The starting design was a helical minibinder of 93 residues, modelled against a FlgD Ig-like domain-containing protein from Gemmatimonadales.

Target sequence: MVLRWSAWALVLALGALWPGSAEAQAPDTAPVSPAPPRSRKLGTLGQNYPNPFKPETFIPFTIDDCNGPGGHRVVSLRVYNVLAQLVATPVLHGADKPLASLRLSCGEYLGFWDGRVSKSRRAAAAGVYVYELVVDGERSSRKMFMAK

Starting binder sequence: DDDYFEEFDEDYMERMNEAYDSYKNGKISEKEFLKRYSEAYNEEYKDEYDDFDDDDDDDDDEFPTPERIIEFAKINHEFYIEYLRFKKKKKLQ

Backbone model:
């Protein structure tokens, strides 16, 4: 046990990539201290409308922070049932392309879900659904209610 | 307006929430919760989604993790509590 408490120390070489910030496991330390000025979210997920819906709904979202190289983000929009099973992948309204790892520039967009389960094409059951926006791995979600 | 509450099926939601409460209170294991929770949902909607050979679903897709199912179960539970409040208020009228 020579030297270093954590061999990693060496890792400092790469500078600020200490994933092991574990020392603050009581955790929240890093994420709690002022959310890094990265409060500029990559995407913002809006409230679906109509809600409740039957059977169709629009899901507004925005893609932000495109000052980086490329100017595009990889975007997915997913609908889950209360078992966390993927029920559907809404399409980008106007383009009719599934929002599955789609490259989008910054701007305002509408997802569209026709209320059908993608696998079976049957109408989804009435009830609670969770829709999740993923922008370059950053997730946000909201719930919505399908009426009968 | 309360029409989406009127179309709500109580039986499967009651069973799902009983499973969630039992798990949250430490009365059943995570494995037993996952079983009861999914069975309650699937029995209710079997005829709409059912396909008696669902062998392909187990292999490939991103299977939901227990943590994620529990997260969504909490969301469903909050909705159910709101529903129970609505139902109680309507009964008093």
């Amino acid at each position: 046990m020579v030297l270093r408490w954590s061999a990693w120390a060496l890792v400092l070489a790469l500078g600020a990539l200490w994933p092991g910030s574990a020392e603050a496991q009581a955790p929240d330390t890093a994420p709690v201290s002022p959310a890094p000025p990265r409060s500029r979210k990559l995407g913002t997920l809006g409230q679906n409308y109509p809600n409740p819906f039957k059977p169709e709904t629009f899901i507004p979202f925005t893609i932000d922070d495109c000052n980086g190289p490329g100017g595009h983000r990889v975007v997915s929009l997913r609908v889950y049932n209360v078992l966390a099973q993927l029920v559907a992948t809404p399409v980008l309204h106007g383009a009719d392309k599934p929002l599955a790892s789609l490259r989008l520039s910054c701007g305002e967009y509408l997802g569209f879900w026709d209320g059908r389960v993608s696998k079976s094409r049957r109408a989804a059951a009435a009830g609670v659904y969770v829709y999740e926006l993923v922008v370059d791995g950053e997730r946000s979600s909201r719930k919505m209610f399908m009426a009968k | 307006d309360d029409d989406y509450f009127e179309e709500f099926d109580e039986d499967y939601m009651e069973r799902m929430n009983e499973a969630y409460d039992s798990y949250k209170n430490g009365k059943i294991s995570e494995k037993e919760f996952l079983k009861r929770y999914s069975e309650a949902y699937n029995e209710e909607y079997k005829d709409e989604y059912d396909d008696f050979d669902d062998d392909d679903d187990d292999d490939d897709d991103e299977f939901p993790t227990p943590e994620r199912i529990i997260e969504f179960a909490k969301i469903n539970h909050e909705f159910y509590i709101e529903y129970l409040r609505f139902k109680k208020k309507k009964k008093l009228q």

All structures and outcomes described here were computed, and none was measured. The binder's third helix met the target loop spanning Asn81 to Gln85, while its fifth helix lay across strands bearing target Tyr80, Val128, Val130 and Phe145. Each mutant was made from, and compared with, the best design so far, called the template.

## Mutant 1

The changes were p.Met16Phe, p.Tyr45Met, p.Asp57Trp and p.Phe72Val. Binder Met16 had touched target Val82, Tyr45 had rested on target Ala125 and hydrogen-bonded to the Ala126 backbone, and Phe72 had covered target Tyr80, Ala84 and Val130. Asp57 had no steady partner.

This mutant was predicted to bind far worse and was discarded. The pose shifted, and although Trp57 reached target Gln85, Met45 lost the hydrogen bond and Val72 left target Tyr80 and Val130. Valine was probably too short to cover that surface, but no single change could be blamed.

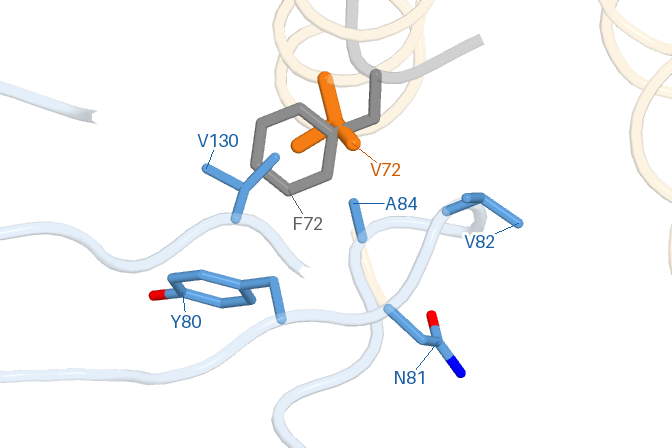
The p.Phe72Val site, with the old side chain gray, the new one orange, and target residues including Tyr80, Ala84 and Val130 blue. Dashes in these pictures mark polar contacts in a single prediction; only those that persist from model to model count as bonds in the text.

## Mutant 2

A single change, p.Tyr41Gln, replaced a ring in helix 3 that lay against target Asn81, Val82 and Leu83.

Predicted binding was far worse, so the template stood. No reliable pose emerged from which to read new contacts. The loop probably needed a broad, rigid face, which flexible, polar glutamine could not supply.

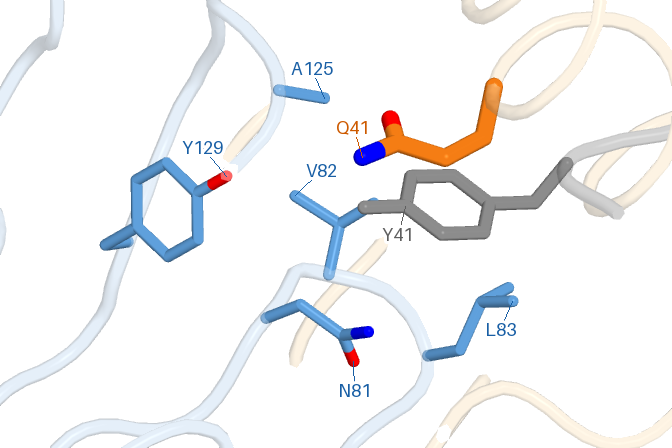
The p.Tyr41Gln site beside target Asn81, Val82 and Leu83.

## Mutant 3

In helix 4, p.Tyr49Met replaced a residue with no consistent target contact.

The mutant was predicted to bind better and became the template. Met49 only grazed target Leu83 and Gln85, while binder Asp51 gained contact with target Ser120. A slimmer side chain may have let the helix settle, although such light contacts offered little explanation.

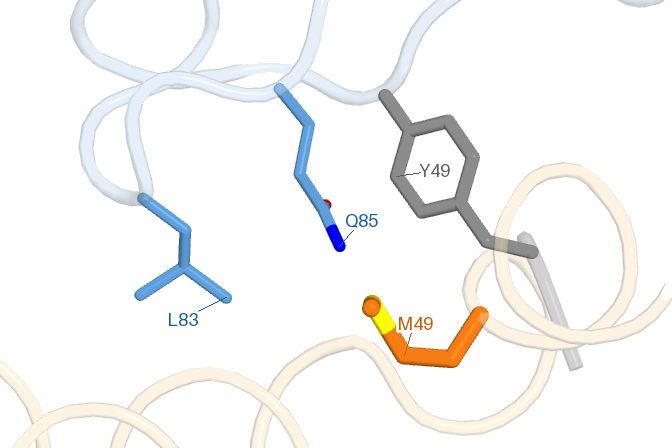
The p.Tyr49Met site near target Leu83 and Gln85, with the old binder overlaid on the new pose.

## Mutant 4

This mutant combined p.Tyr4Gln, p.Tyr45Val, p.Glu48Asp and p.Ile69Asp. Binder Tyr4 had touched target Pro52 and Phe145, and Ile69 had brushed target Leu83 and Ala84. Tyr45 and Glu48 had hydrogen-bonded to the target backbone at Ala126 and Ala125, respectively.

The combination was dropped, as it was predicted to bind far worse. Both hydrogen bonds disappeared, and Gln4 no longer reached target Phe145. Asp69 also placed a charge beside nonpolar side chains, which may have added a cost for shedding water.

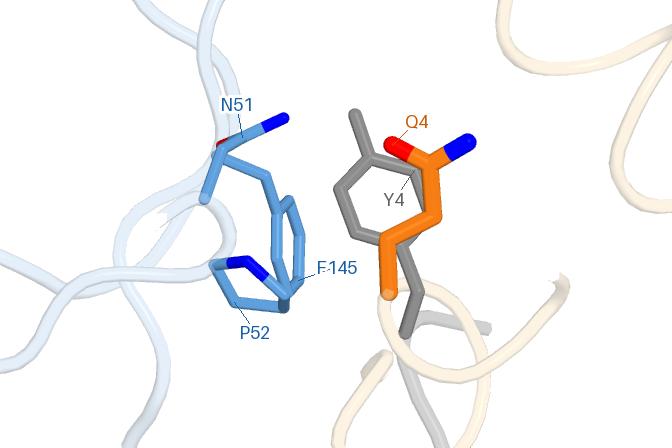
The p.Tyr4Gln site with target Asn51, Pro52 and Phe145.

## Mutant 5

Next came p.Ala19Ile, p.Asn42Tyr, p.Glu48Asp and p.Phe63Tyr. Binder Asn42 had skimmed target Leu83, and Glu48 had bonded to the backbone of target Ala125. Ala19 and Phe63 had no steady contacts.

Predicted to bind better, this mutant became the template. In a shifted pose, Tyr42 lay against target Leu83 and hydrogen-bonded to Gln85, while Asp48 formed a salt bridge with target Arg122. These gains plausibly outweighed the contacts that binder Met16 and Tyr37 lost with target Val82. Since p.Glu48Asp had also appeared in mutant 4, a group's outcome was evidently a poor guide to any one member.

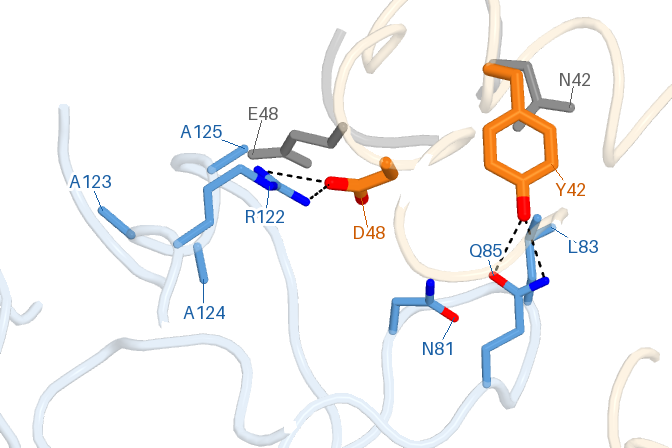
The p.Glu48Asp and p.Asn42Tyr sites with target Leu83, Gln85, Arg122 and Ala125.

## Mutant 6

The changes were p.Asp59Val, p.Glu62Asp, p.Phe79Tyr and p.Glu82Asn. The first two affected loop residues without stable partners. In helix 5, Phe79 had covered target Val128, Lys143 and Phe145, and Glu82 had formed a salt bridge with that lysine.

Predicted binding was essentially unchanged, and the template was kept. Tyr79 preserved the ring's contacts. Asn82 lost the salt bridge, but Asp62 gained one with target Arg78 and hydrogen-bonded to target Tyr80, so gains and losses may have cancelled.

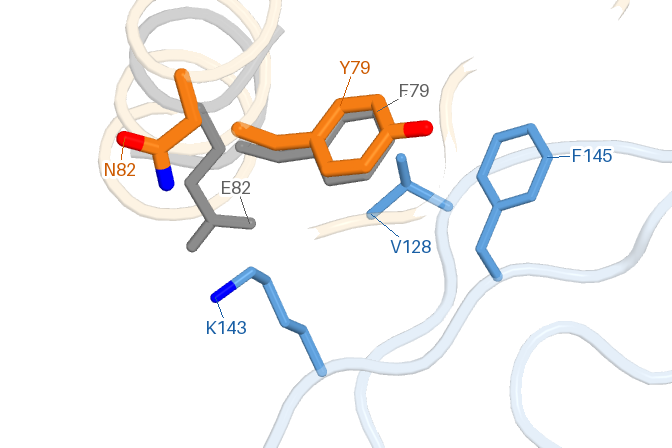
The p.Phe79Tyr and p.Glu82Asn sites with target Val128, Lys143 and Phe145.

## Mutant 7

Here p.Tyr41Phe accompanied p.Asp47Leu, p.Asp51Ser and p.Arg68Tyr. In the template, Tyr41 hydrogen-bonded to target Asn81, Asp47 touched target Arg122, Asp51 bonded to target Ser120 and Arg122, and Arg68 paired with target Glu132.

The result was predicted to bind far worse and was set aside. It could not be placed with confidence. Removing a hydroxyl and several charges probably stripped away polar anchors, though their separate effects remained unknown.

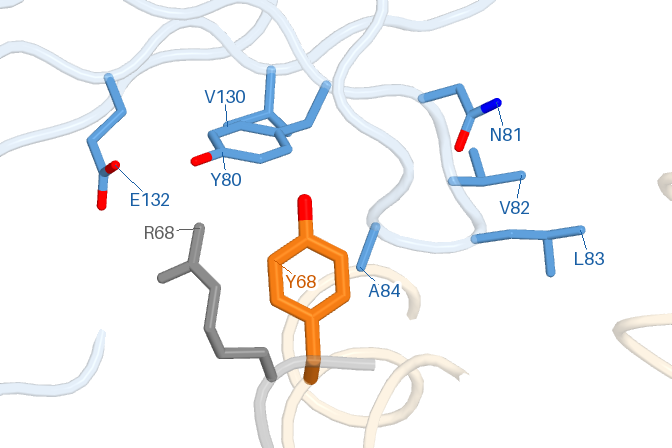
The p.Arg68Tyr site with target Tyr80, Ala84 and Glu132.

## Mutant 8

This mutant carried p.Glu7Trp, p.Tyr37Phe, p.Phe52Leu and p.Phe72Met. Binder Glu7 had hydrogen-bonded to target Lys148, and Tyr37 had touched target Leu83. Phe52 had lain on target Gln85, Val87 and Val117, and Phe72 on target Tyr80, Ala84 and Val130.

Binding was predicted to be far worse, leaving the template in place. Trp7 found nonpolar partners, and Phe37 and Met72 kept their predecessors' contacts. However, Leu52 fell away from the target, and binder Tyr41 lost its bond to target Asn81. Those losses may have mattered more than the added packing.

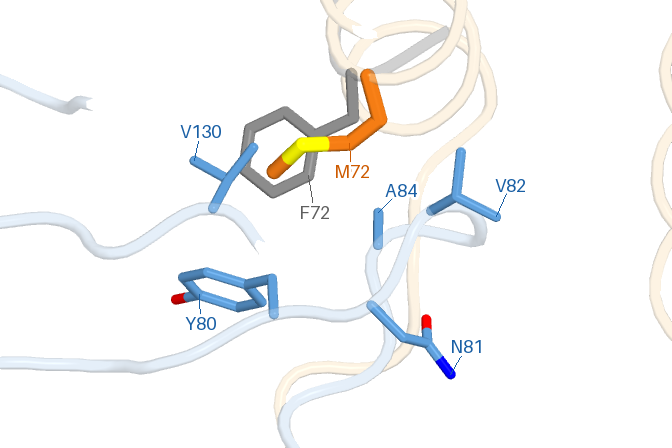
The p.Phe72Met site among target Tyr80, Val82, Ala84 and Val130.

## Mutant 9

The lone change p.Tyr4Ile replaced the helix 1 ring that touched target Pro52 and Phe145.

The mutant was predicted to bind about as well as the template and was not adopted. Ile4 retained only target Pro52, suggesting that an aromatic ring was dispensable here.

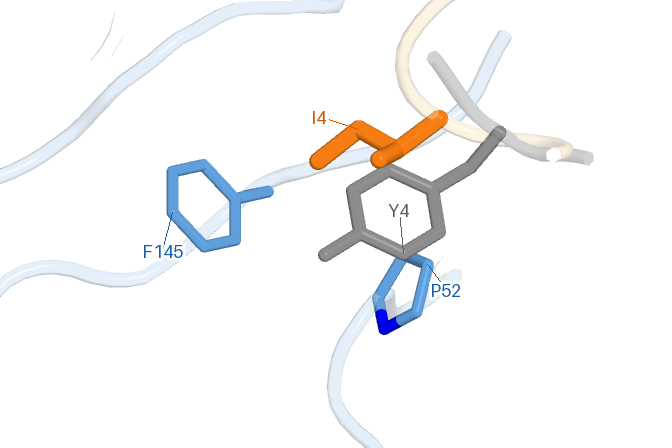
The p.Tyr4Ile site beside target Pro52 and Phe145.

## Mutant 10

The changes were p.Glu7Asn, p.Tyr45Phe, p.Asp47Gly and p.Phe52Met. Binder Glu7 and Tyr45 had bonded to the target backbone at Lys148 and Ala126, respectively. Asp47 had touched target Arg122, and Phe52 had covered target Gln85, Val87 and Val117.

This set was predicted to bind worse and was not kept. Phe45 stayed on target Ala125 but, lacking a hydroxyl, lost the hydrogen bond. Asn7 made only glancing contact, Gly47 and Met52 made no steady contact, and binder Asp48 lost its salt bridge. Like leucine earlier, methionine seemed a poor substitute for the Phe52 ring.

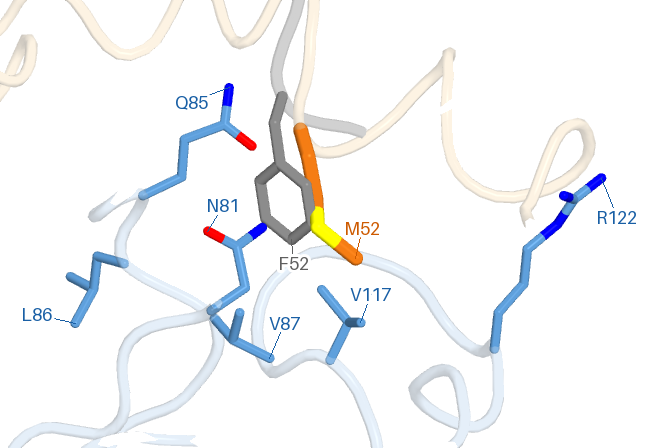
The p.Phe52Met site with target Gln85, Val87 and Val117.

## Mutant 11

Here p.Tyr4Ile returned with p.Phe8Val, p.Asp47Glu and p.Asp61Glu. Binder Tyr4 had touched target Pro52 and Phe145, Phe8 had met target Val128, and Asp47 had leaned on target Arg122. Asp61 had no regular partner.

The mutant was predicted to bind better, and all four changes entered the template. Ile4 contacted target Asn51, Pro52 and Phe145, Val8 also met Phe145, and Glu47 formed a salt bridge with target Arg122. Glutamate's longer reach may have helped, as may the repacking around Phe145. Because p.Tyr4Ile alone had been neutral, the gain apparently required at least one companion.

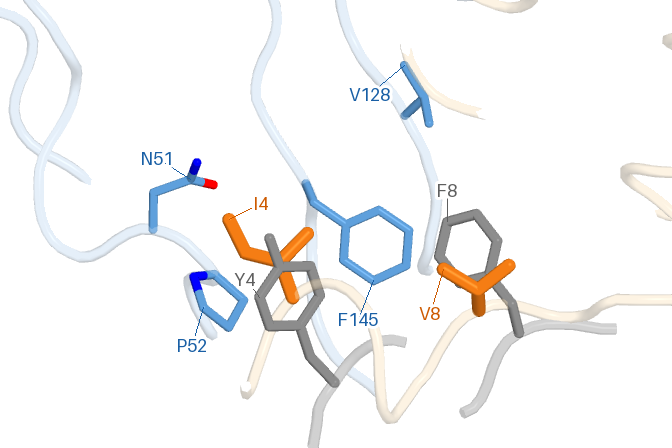
The p.Tyr4Ile and p.Phe8Val sites with target Asn51, Pro52, Val128 and Phe145.

## Mutant 12

In helix 4, p.Asp51Glu lengthened an acid that hydrogen-bonded to target Ser120 and paired with target Arg122.

Predicted binding hardly moved, so Asp51 stayed. Glu51 kept both interactions and reached target Val117, while binder Glu47 lost its packing against Arg122. Either acid seemed to serve.

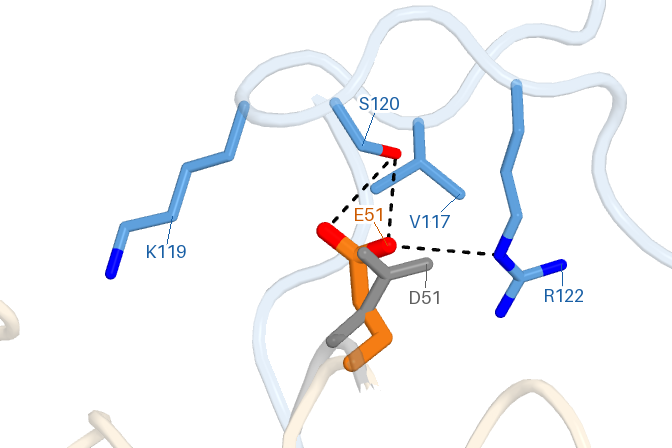
The p.Asp51Glu site with target Val117, Ser120 and Arg122.

## Mutant 13

Helix 5 received p.Arg68Glu, p.Ile69Val, p.Glu71Asp and p.Ala73Val. Arg68 had hydrogen-bonded to target Tyr80 and paired with target Glu132, despite lying near target Arg139. Glu71 had lightly touched that arginine, and Ile69 and Ala73 the loop around target Val82.

Predicted to bind far worse, the mutant was rejected. No dependable pose was found. Reversing the charge at position 68 probably set acid against acid at target Glu132, although the other changes may have contributed.

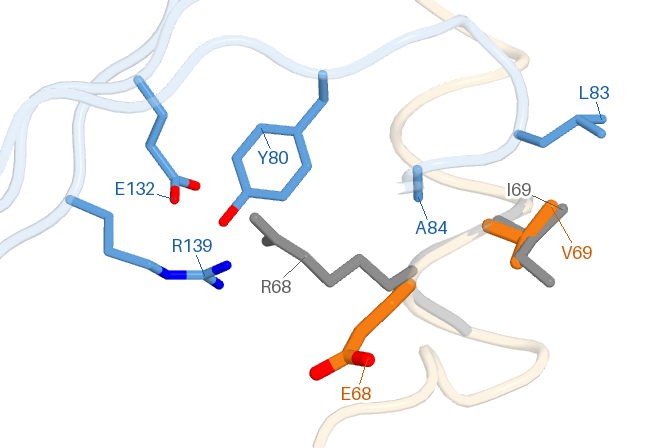
The p.Arg68Glu and p.Ile69Val sites near target Tyr80, Leu83, Glu132 and Arg139, with the mutant overlaid on the template's pose.

## Mutant 14

This mutant joined p.Tyr12Gln, p.Tyr41His, p.Ile69Thr and p.Glu82Leu. Binder Tyr41 had spanned target Asn81 to Leu83, a loop that Tyr12 and Ile69 only brushed, and Glu82 had paired with target Lys143.

The template was retained because the mutant was predicted to bind far worse. Thr69 gained a hydrogen bond to the backbone of target Leu83, but His41 touched only that leucine, and Gln12 and Leu82 had no steady partners. Histidine's smaller ring probably could not replace tyrosine, consistent with the earlier changes at this position.

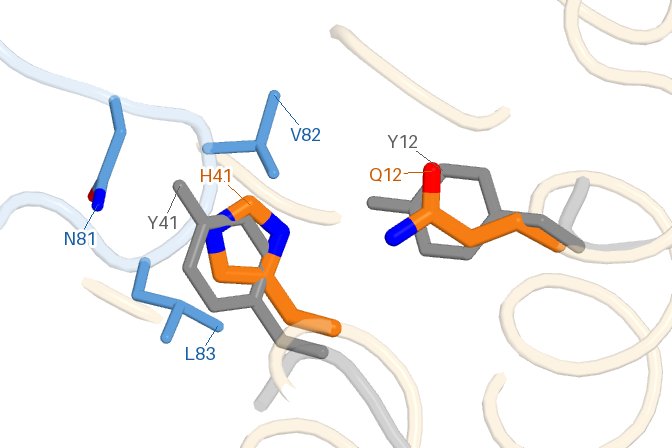
The p.Tyr41His and p.Tyr12Gln sites near target Asn81, Val82 and Leu83, with the old binder overlaid on the new pose.

## Mutant 15

At the binder's amino terminus, p.Asp1Ser replaced a residue with no lasting target contact.

The mutant was predicted to bind about equally well and was not carried forward. Ser1 likewise found no partner, which probably explained the indifference. Binder Arg68 lost its hydrogen bond to target Tyr80, for no evident reason.

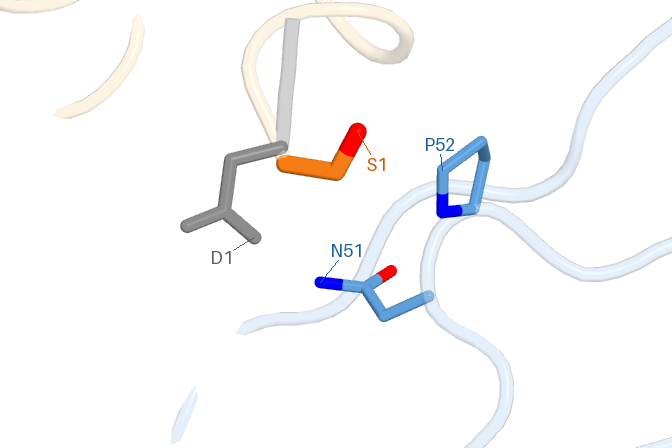
The p.Asp1Ser site with target Asn51 and Pro52.

## The resulting design

The best design was mutant 11, which was predicted to bind far better than the start and had a confidently modelled interface. It carried p.Tyr4Ile, p.Phe8Val, p.Ala19Ile, p.Asn42Tyr, p.Asp47Glu, p.Glu48Asp, p.Tyr49Met, p.Asp61Glu and p.Phe63Tyr.

Final binder sequence: DDDIFEEVDEDYMERMNEIYDSYKNGKISEKEFLKRYSEAYYEEYKEDMDDFDDDDDDDDEEYPTPERIIEFAKINHEFYIEYLRFKKKKKLQ

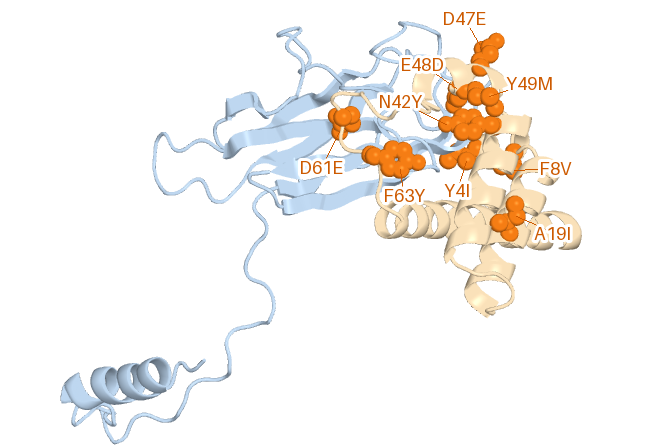
The whole final complex, with the target pale blue, the binder pale orange, and side chains that differ from the start as orange spheres.

The predictions favored tyrosines that combined packing with hydrogen bonding: binder Tyr41 and Tyr42 on the target's Asn81 to Gln85 loop, and Tyr45 at target Ala125 and Ala126. They also favored aromatic rings at binder positions 52, 72 and 79 over largely nonpolar patches, and methionine over tyrosine at 49. Smaller nonpolar residues sufficed at 4 and 8. Acids at 47, 48 and 51 suited target Arg122, and arginine at 68 suited target Glu132.

The clearest thing to avoid was replacing binder Tyr41, where glutamine alone caused a large predicted loss. The predictions also disfavored removing the Tyr45 hydroxyl, the Phe52 or Phe72 ring, or the positive charge of Arg68, although those lessons came only from mutants with several changes.